The starting design is a 63-residue minibinder that lays two helices against its target, an ASCH domain-containing protein from Bacillota. All structures and binding effects described here are inferred by computation, not observed in experiments.

Target sequence: MRALSLRPDYAWEVLTGEKVFEYRTWPTKHRGDLLICATAKKIEGFISRHAIVVVEVTDCQKLSDGTYAWKLDNIRCIKPFPVKGQQRLFNVDDSLIEYPCEQDIIVIDGEEYVTDQFFDQYYEALVD

Starting binder sequence: SEDERILAILNEIIETLWEMHRELREKGKKSPEEKALMRILIRDLFHYSEYAMKLEKRIARAQ

Predicted structure:
Amino acid sequence: MRALSLRPDYAWEVLTGEKVFEYRTWPTKHRGDLLICATAKKIEGFISRHAIVVVEVTDCQKLSDGTYAWKLDNIRCIKPFPVKGQQRLFNVDDSLIEYPCEQDIIVIDGEEYVTDQFFDQYYEALVD
Amino acid sequence: SEDERILAILNEIIETLWEMHRELREKGKKSPEEKALMRILIRDLFHYSEYAMKLEKRIARAQ
């Protein structure tokens, strides 16, 4: 899977849906699944040195200041795993990516949520 | 709409919890109780954000 490294706080904002655009000085033609990884920078309250979440890149727009906005959508929790980040886009073996299984998901009013137990085991346990 | 009203309330809650988390994070040395509170905040922020995302998608589909 194509992957991109972000600061731990920004990677978390992607996970929570607060960050729907990634801003870079360079464009991408990549569309589809993107593995968001947190860099080695330790920021208290966040996860570093791990793959965090899978998203979909749906667009890349050139802005008036010459930077590029990458539109992120379709946020999917994973079981985070250790990763060495690289500059720009890099590849991570798809076999390392594990999604929540049926027992890790609850359905409320037709919508799927991960359980408290899944979050505690796979995300909260890694928070610095 | 009802979904829009609920989403506005959720966003206020999320913003407040993030502010509390940021203040604790920036404080530096923390007591065991303060560290435990940061973990509770992160857990609550995750679940409220998960609900807010679903609600945003539902609102967008209705347009």

The binder's second helix supplies most of the interface. Its F46 sits among target L15, C77, V114 and F119, while its R39, R43, K57 and R61 pair with acidic target side chains. The first helix and the connecting loop meet target W12, E18 and the loop from E44 to F46. Each mutant is built on and compared with the reference, the best design so far, which is initially the starting design. All changes are to the binder.

R43E+M53Y is predicted to weaken binding. Binder R43 forms salt bridges with target D116 and D120, whereas glutamate puts a negative charge near both and near target E124. The new tyrosine leaves target T16, reaches I75 and hydrogen-bonds to D73, and binder E50 loses its bond to the target backbone. Charge repulsion is a plausible cause, although the two changes are not separated.

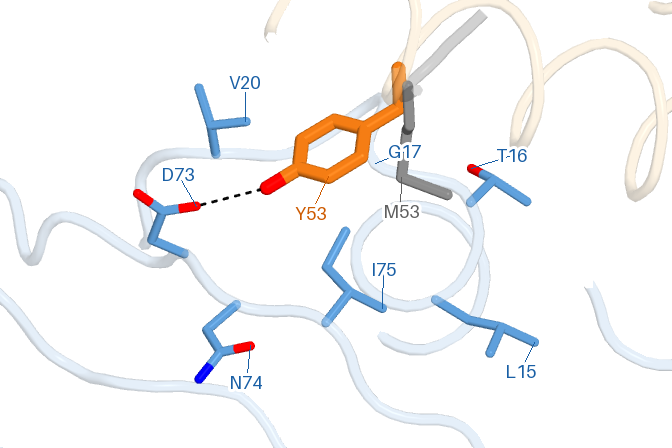
M53Y is shown with the old side chain in gray, the new one in orange and target residues, including T16, G17, D73 and I75, in blue. Dashes in these pictures mark polar contacts in a single prediction; the discussion ignores those that don't recur across predictions.

With H21R, predicted affinity falls sharply. The histidine rests against target G45 and F46, and the mutant cannot be placed reliably on the target. A compact ring may fit against this loop better than a long, charged side chain.

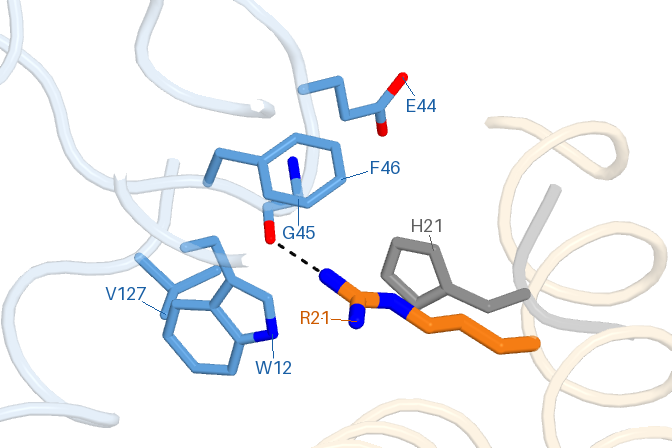
H21R is shown with target W12, E44, G45 and F46.

S49T also greatly reduces predicted binding. The serine lies against target T16, and the threonine mutant yields no dependable bound structure. One inference is that this close approach leaves no room for an extra methyl group.

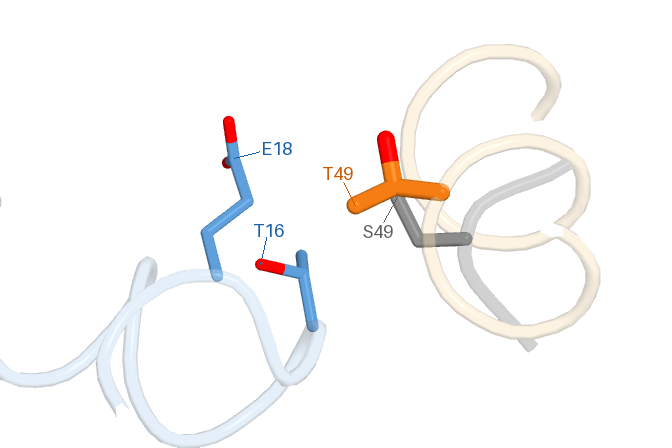
S49T is shown with target T16 and E18.

Predicted affinity decreases with R61Y. The arginine forms a salt bridge with target E111, but tyrosine finds no lasting partner. Losing a complementary charge, with no aromatic packing in return, probably accounts for the decrease.

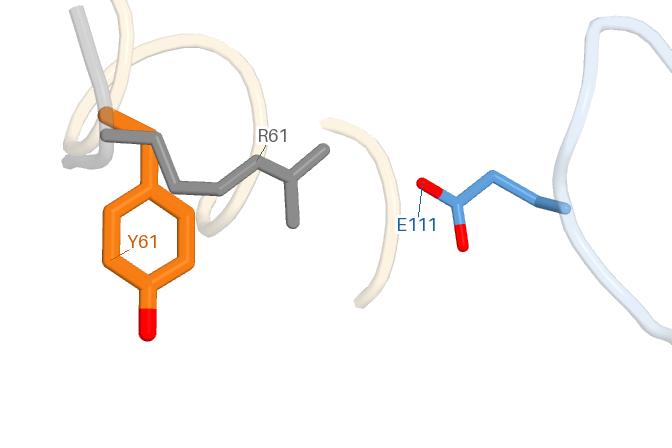
R61Y is shown with target E111.

K30R is predicted to weaken binding. This loop position keeps its salt bridge to target E44 and adds packing against it, but the distant bridge between binder K57 and target D73 disappears. That loss may matter, since the local contacts do not explain the result.

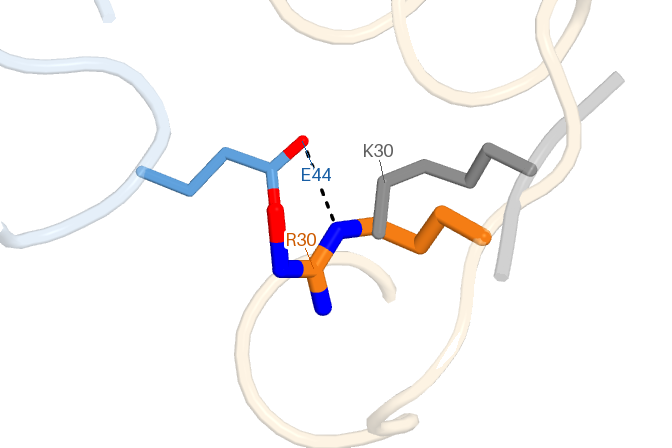
K30R is shown with target E44.

For R39E, predicted affinity falls steeply. The arginine forms a salt bridge with target E124 and hydrogen-bonds to the backbone of target E124 and V127. The mutant has no trustworthy placement to inspect, but glutamate cannot donate those bonds and would probably be repelled by this acidic patch.

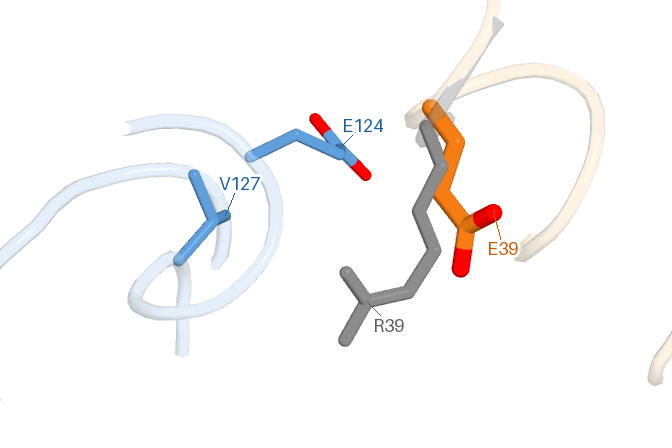
R39E is shown with target E124 and V127.

With I42R, predicted affinity rises, and this mutant becomes the reference. Isoleucine contacts only target W12. Arginine keeps that contact, extends to target G45 and V127, and forms a salt bridge with E124. Its long aliphatic stem and charged tip seem to suit a site that is partly hydrophobic and partly acidic. The gain comes even though binder R39 gives up its salt bridge and backbone hydrogen bond to target E124, and binder M38 leaves target E44.

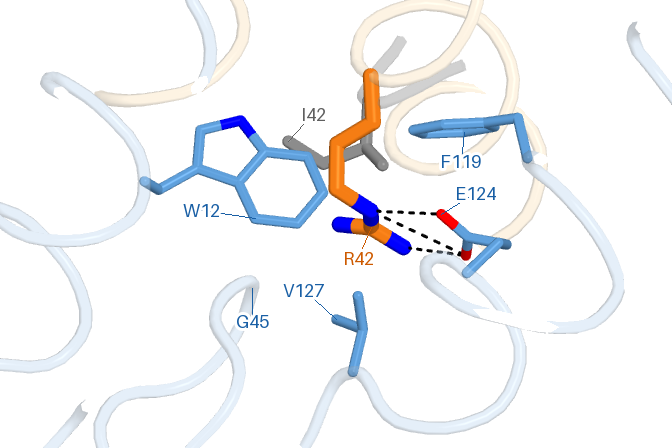
I42R is shown with target W12, G45, E124 and V127.

L45I is predicted to strengthen binding and joins I42R in the reference. Leucine has no persistent contact with the target, and isoleucine only grazes target T16. So small a difference in contacts does not explain the improvement.

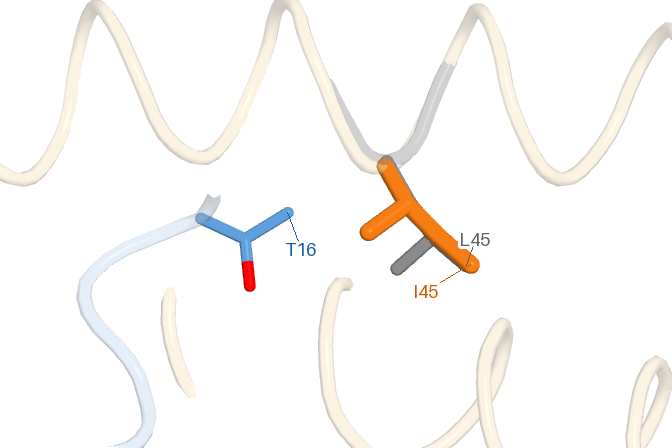
L45I is shown with target T16.

Predicted binding is essentially unchanged by E50Q, which is not kept. Both side chains lie against target Y113 and hydrogen-bond to the V114 backbone, suggesting that the negative charge is dispensable. Glutamine adds packing against target V114, while binder F46 loses target L15 and binder M53 loses target T16.

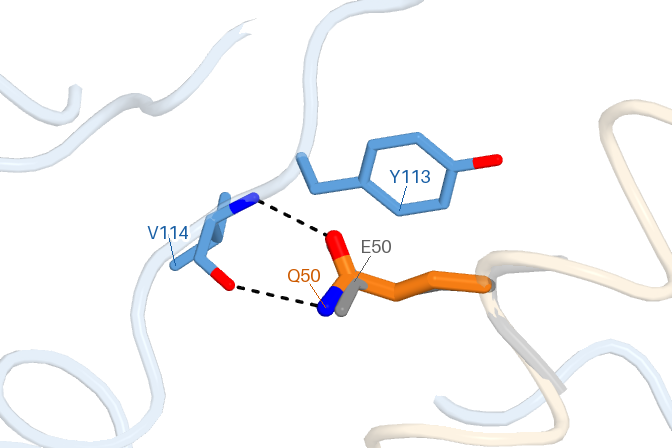
E50Q is shown with target Y113 and V114.

R39K leaves predicted affinity about level, and the reference stands. With binder R42 now bridging to target E124, arginine and lysine at position 39 both simply rest against that residue. Elsewhere, binder R61 gains a salt bridge to target E111, and binder S49 loses a hydrogen bond that the reference makes to the backbone of target T16.

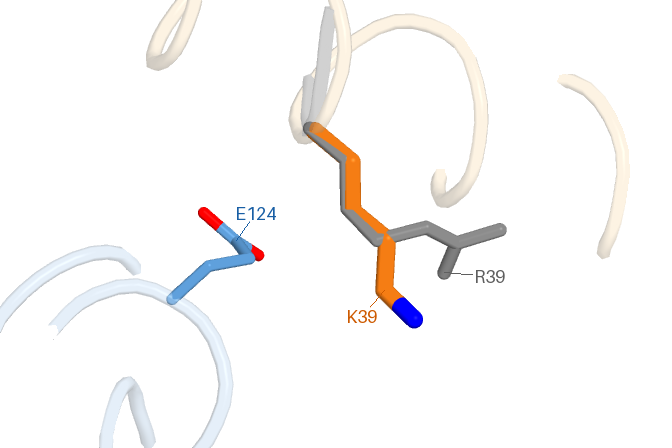
R39K is shown with target E124.

M53L has little effect on predicted binding and is not adopted here. In the reference, methionine contacts target T16 and I75, whereas leucine contacts G17 and I75. Either hydrophobic side chain appears able to cover this patch.

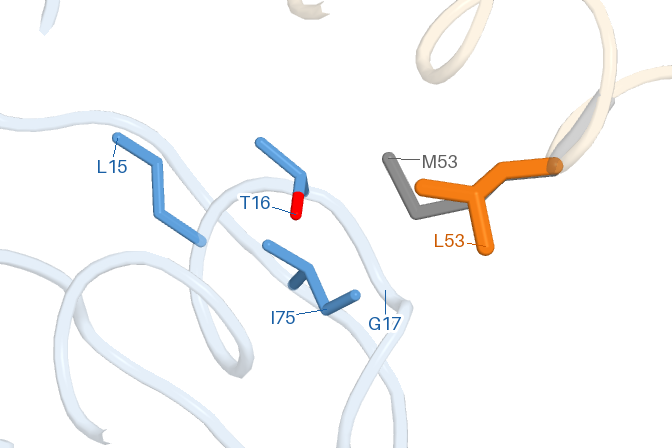
M53L is shown with target T16, G17 and I75.

For R39K+E50Q, predicted affinity holds steady, as with each change alone, and the reference is retained. Lysine stays against target E124, and glutamine preserves the bond to the target V114 backbone. Other shifts may offset one another: binder R43 gains packing against target D116 and binder R61 bridges to target E111, while binder F46 loses target L15 and binder H47 loses its hydrogen bond to target D116.

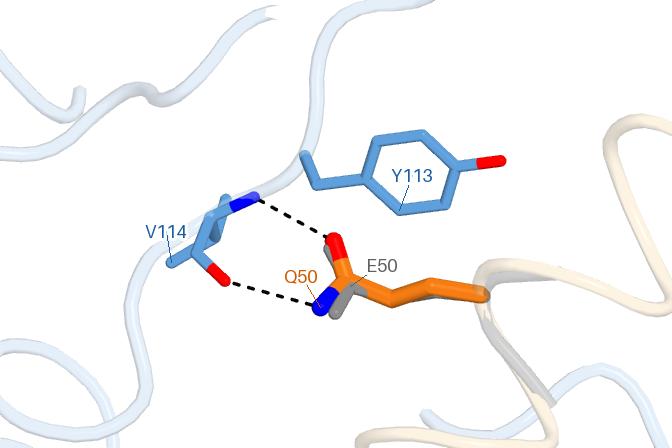
E50Q is shown beside target Y113 and V114.

Predicted binding is reduced by R25E+R39I. Binder R25 lies against target E44 and F46, but glutamate keeps only the F46 contact, perhaps because E44 repels it. Isoleucine at position 39 still touches target E124, though it removes a positive charge from an acidic neighborhood. Either change could be responsible.

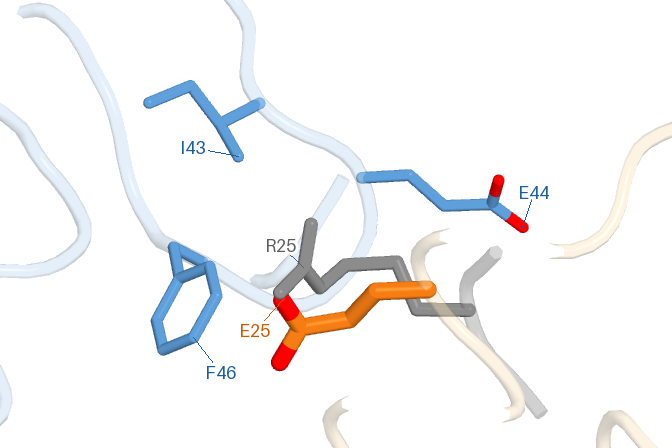
R25E is shown with target I43, E44 and F46.

With R25Y+H47A, predicted affinity decreases. Tyrosine contacts target I43 and E44 in place of E44 and F46, and alanine cannot make the histidine's hydrogen bond to target D116. Added contacts from binder K30 to target E44 and binder R61 to target E111 apparently do not compensate. The lost hydrogen bond may contribute, but neither change is tested alone.

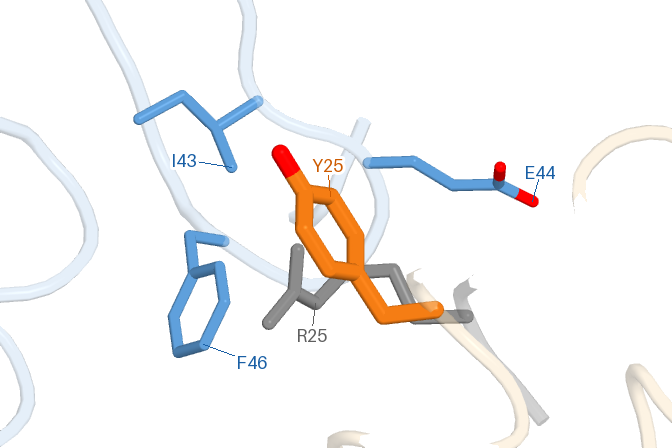
R25Y is shown with target I43, E44 and F46.

Y51I leaves predicted binding much as it is and is not carried forward. In the reference, tyrosine only brushes target Y113, while isoleucine settles against it. The firmer contact brings no evident benefit, suggesting that this position contributes little.

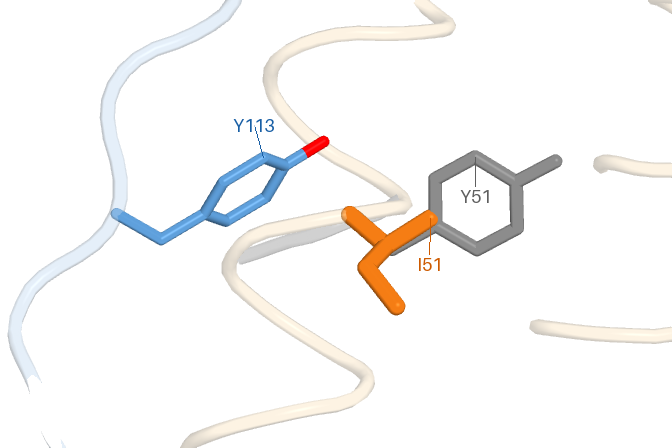
Y51I is shown with target Y113.

Predicted affinity is about the same with R61H, so arginine stays. Histidine makes no stable target contact, but the arginine in this reference is itself only marginally in reach of target E111. That may be why this change is tolerated whereas R61Y, which removes a formed salt bridge, is not.

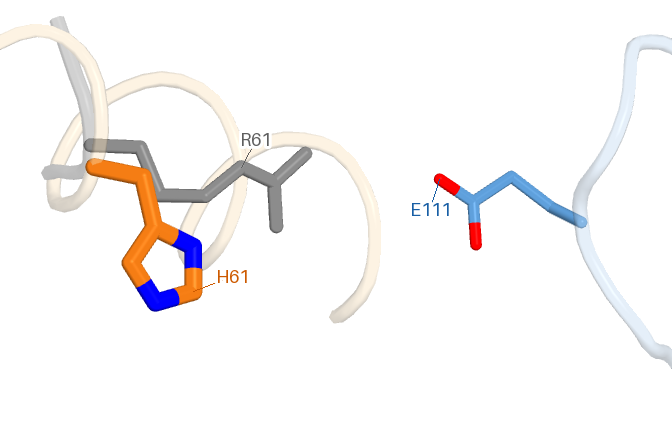
R61H is shown with target E111.

F46L is predicted to weaken binding greatly. The binder's phenylalanine spans target L15, C77, V114 and F119. Leucine keeps L15 and F119 and picks up target W12, but no longer reaches C77 or V114, and binder R43 also loses its packing against target F119. The smaller side chain probably leaves this hydrophobic pocket partly empty.

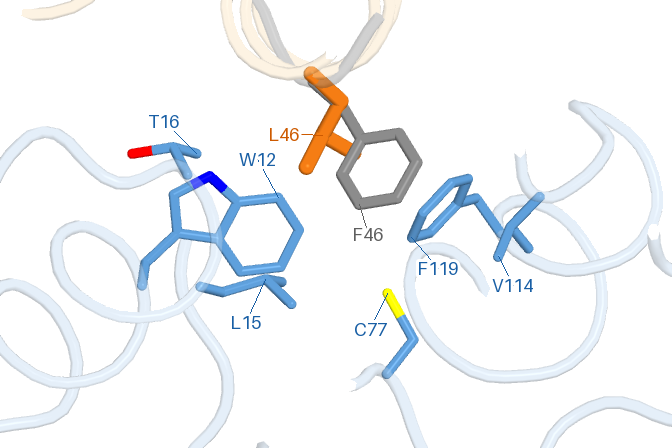
F46L is shown with target W12, L15, C77, V114 and F119.

With W18M+M53L, predicted affinity increases, and both changes enter the reference. Tryptophan contacts target W12, E18 and F46 and hydrogen-bonds to E18, whereas methionine keeps only the packing against E18. Leucine again sits against target G17 and I75. Binder I45 now reaches target W12, while binder S49 loses its bond to the target T16 backbone. Because M53L alone is neutral on the same reference, the gain likely depends on W18M, by itself or together with the leucine. Removing the bulky ring may let I45 close in on the target.

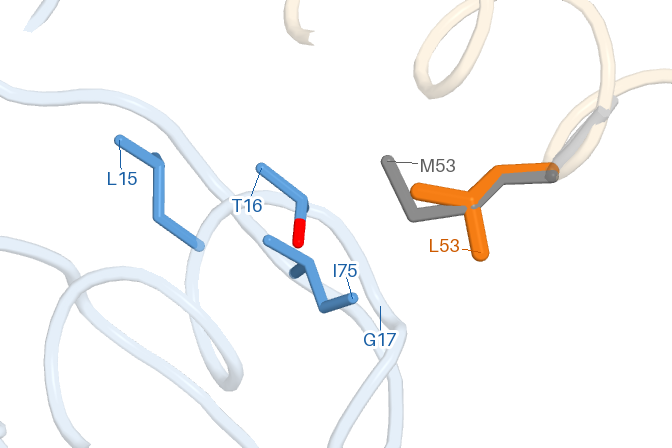
M53L is shown with target L15, T16, G17 and I75.

The best design overall is W18M+I42R+L45I+M53L. Its predicted binding is greatly improved over the starting design, and its interface is modelled with confidence.

Final binder sequence: SEDERILAILNEIIETLMEMHRELREKGKKSPEEKALMRILRRDIFHYSEYALKLEKRIARAQ

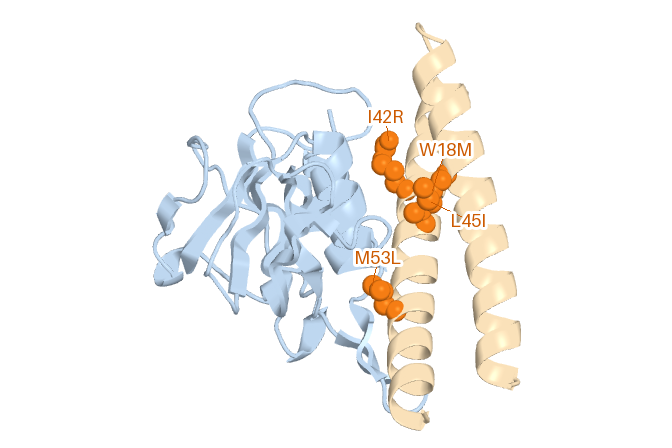
The final complex is shown with the target in pale blue, the binder in pale orange and the side chains that differ from the start as orange spheres.

The predictions favor a binder with a hydrophobic anchor flanked by positive charges. The anchor is phenylalanine at binder position 46, filling the pocket of target L15, C77, V114 and F119. Arginine at 42 both covers target W12 and pairs with E124, while binder K30, R43, K57 and R61 meet target E44, D120, D73 and E111, respectively. Isoleucine is preferred to leucine at 45, and methionine to tryptophan at 18, at least alongside leucine at 53. Histidine at 21 and serine at 49 are best kept, as is, less certainly, the hydrogen-bonding histidine at 47. There is more latitude for glutamine at 50, isoleucine at 51 and, once R42 and I45 are present, lysine at 39 or histidine at 61.

The predictions disfavor shrinking the anchor to leucine, enlarging the side chains at 21 or 49, and placing glutamate against the target's acidic patches, most clearly at 39 and possibly at 25 and 43. Tyrosine at 61 and even the conservative arginine at 30 also lower predicted affinity in the starting design, so matching the target's charge is a useful guide but not a sufficient one.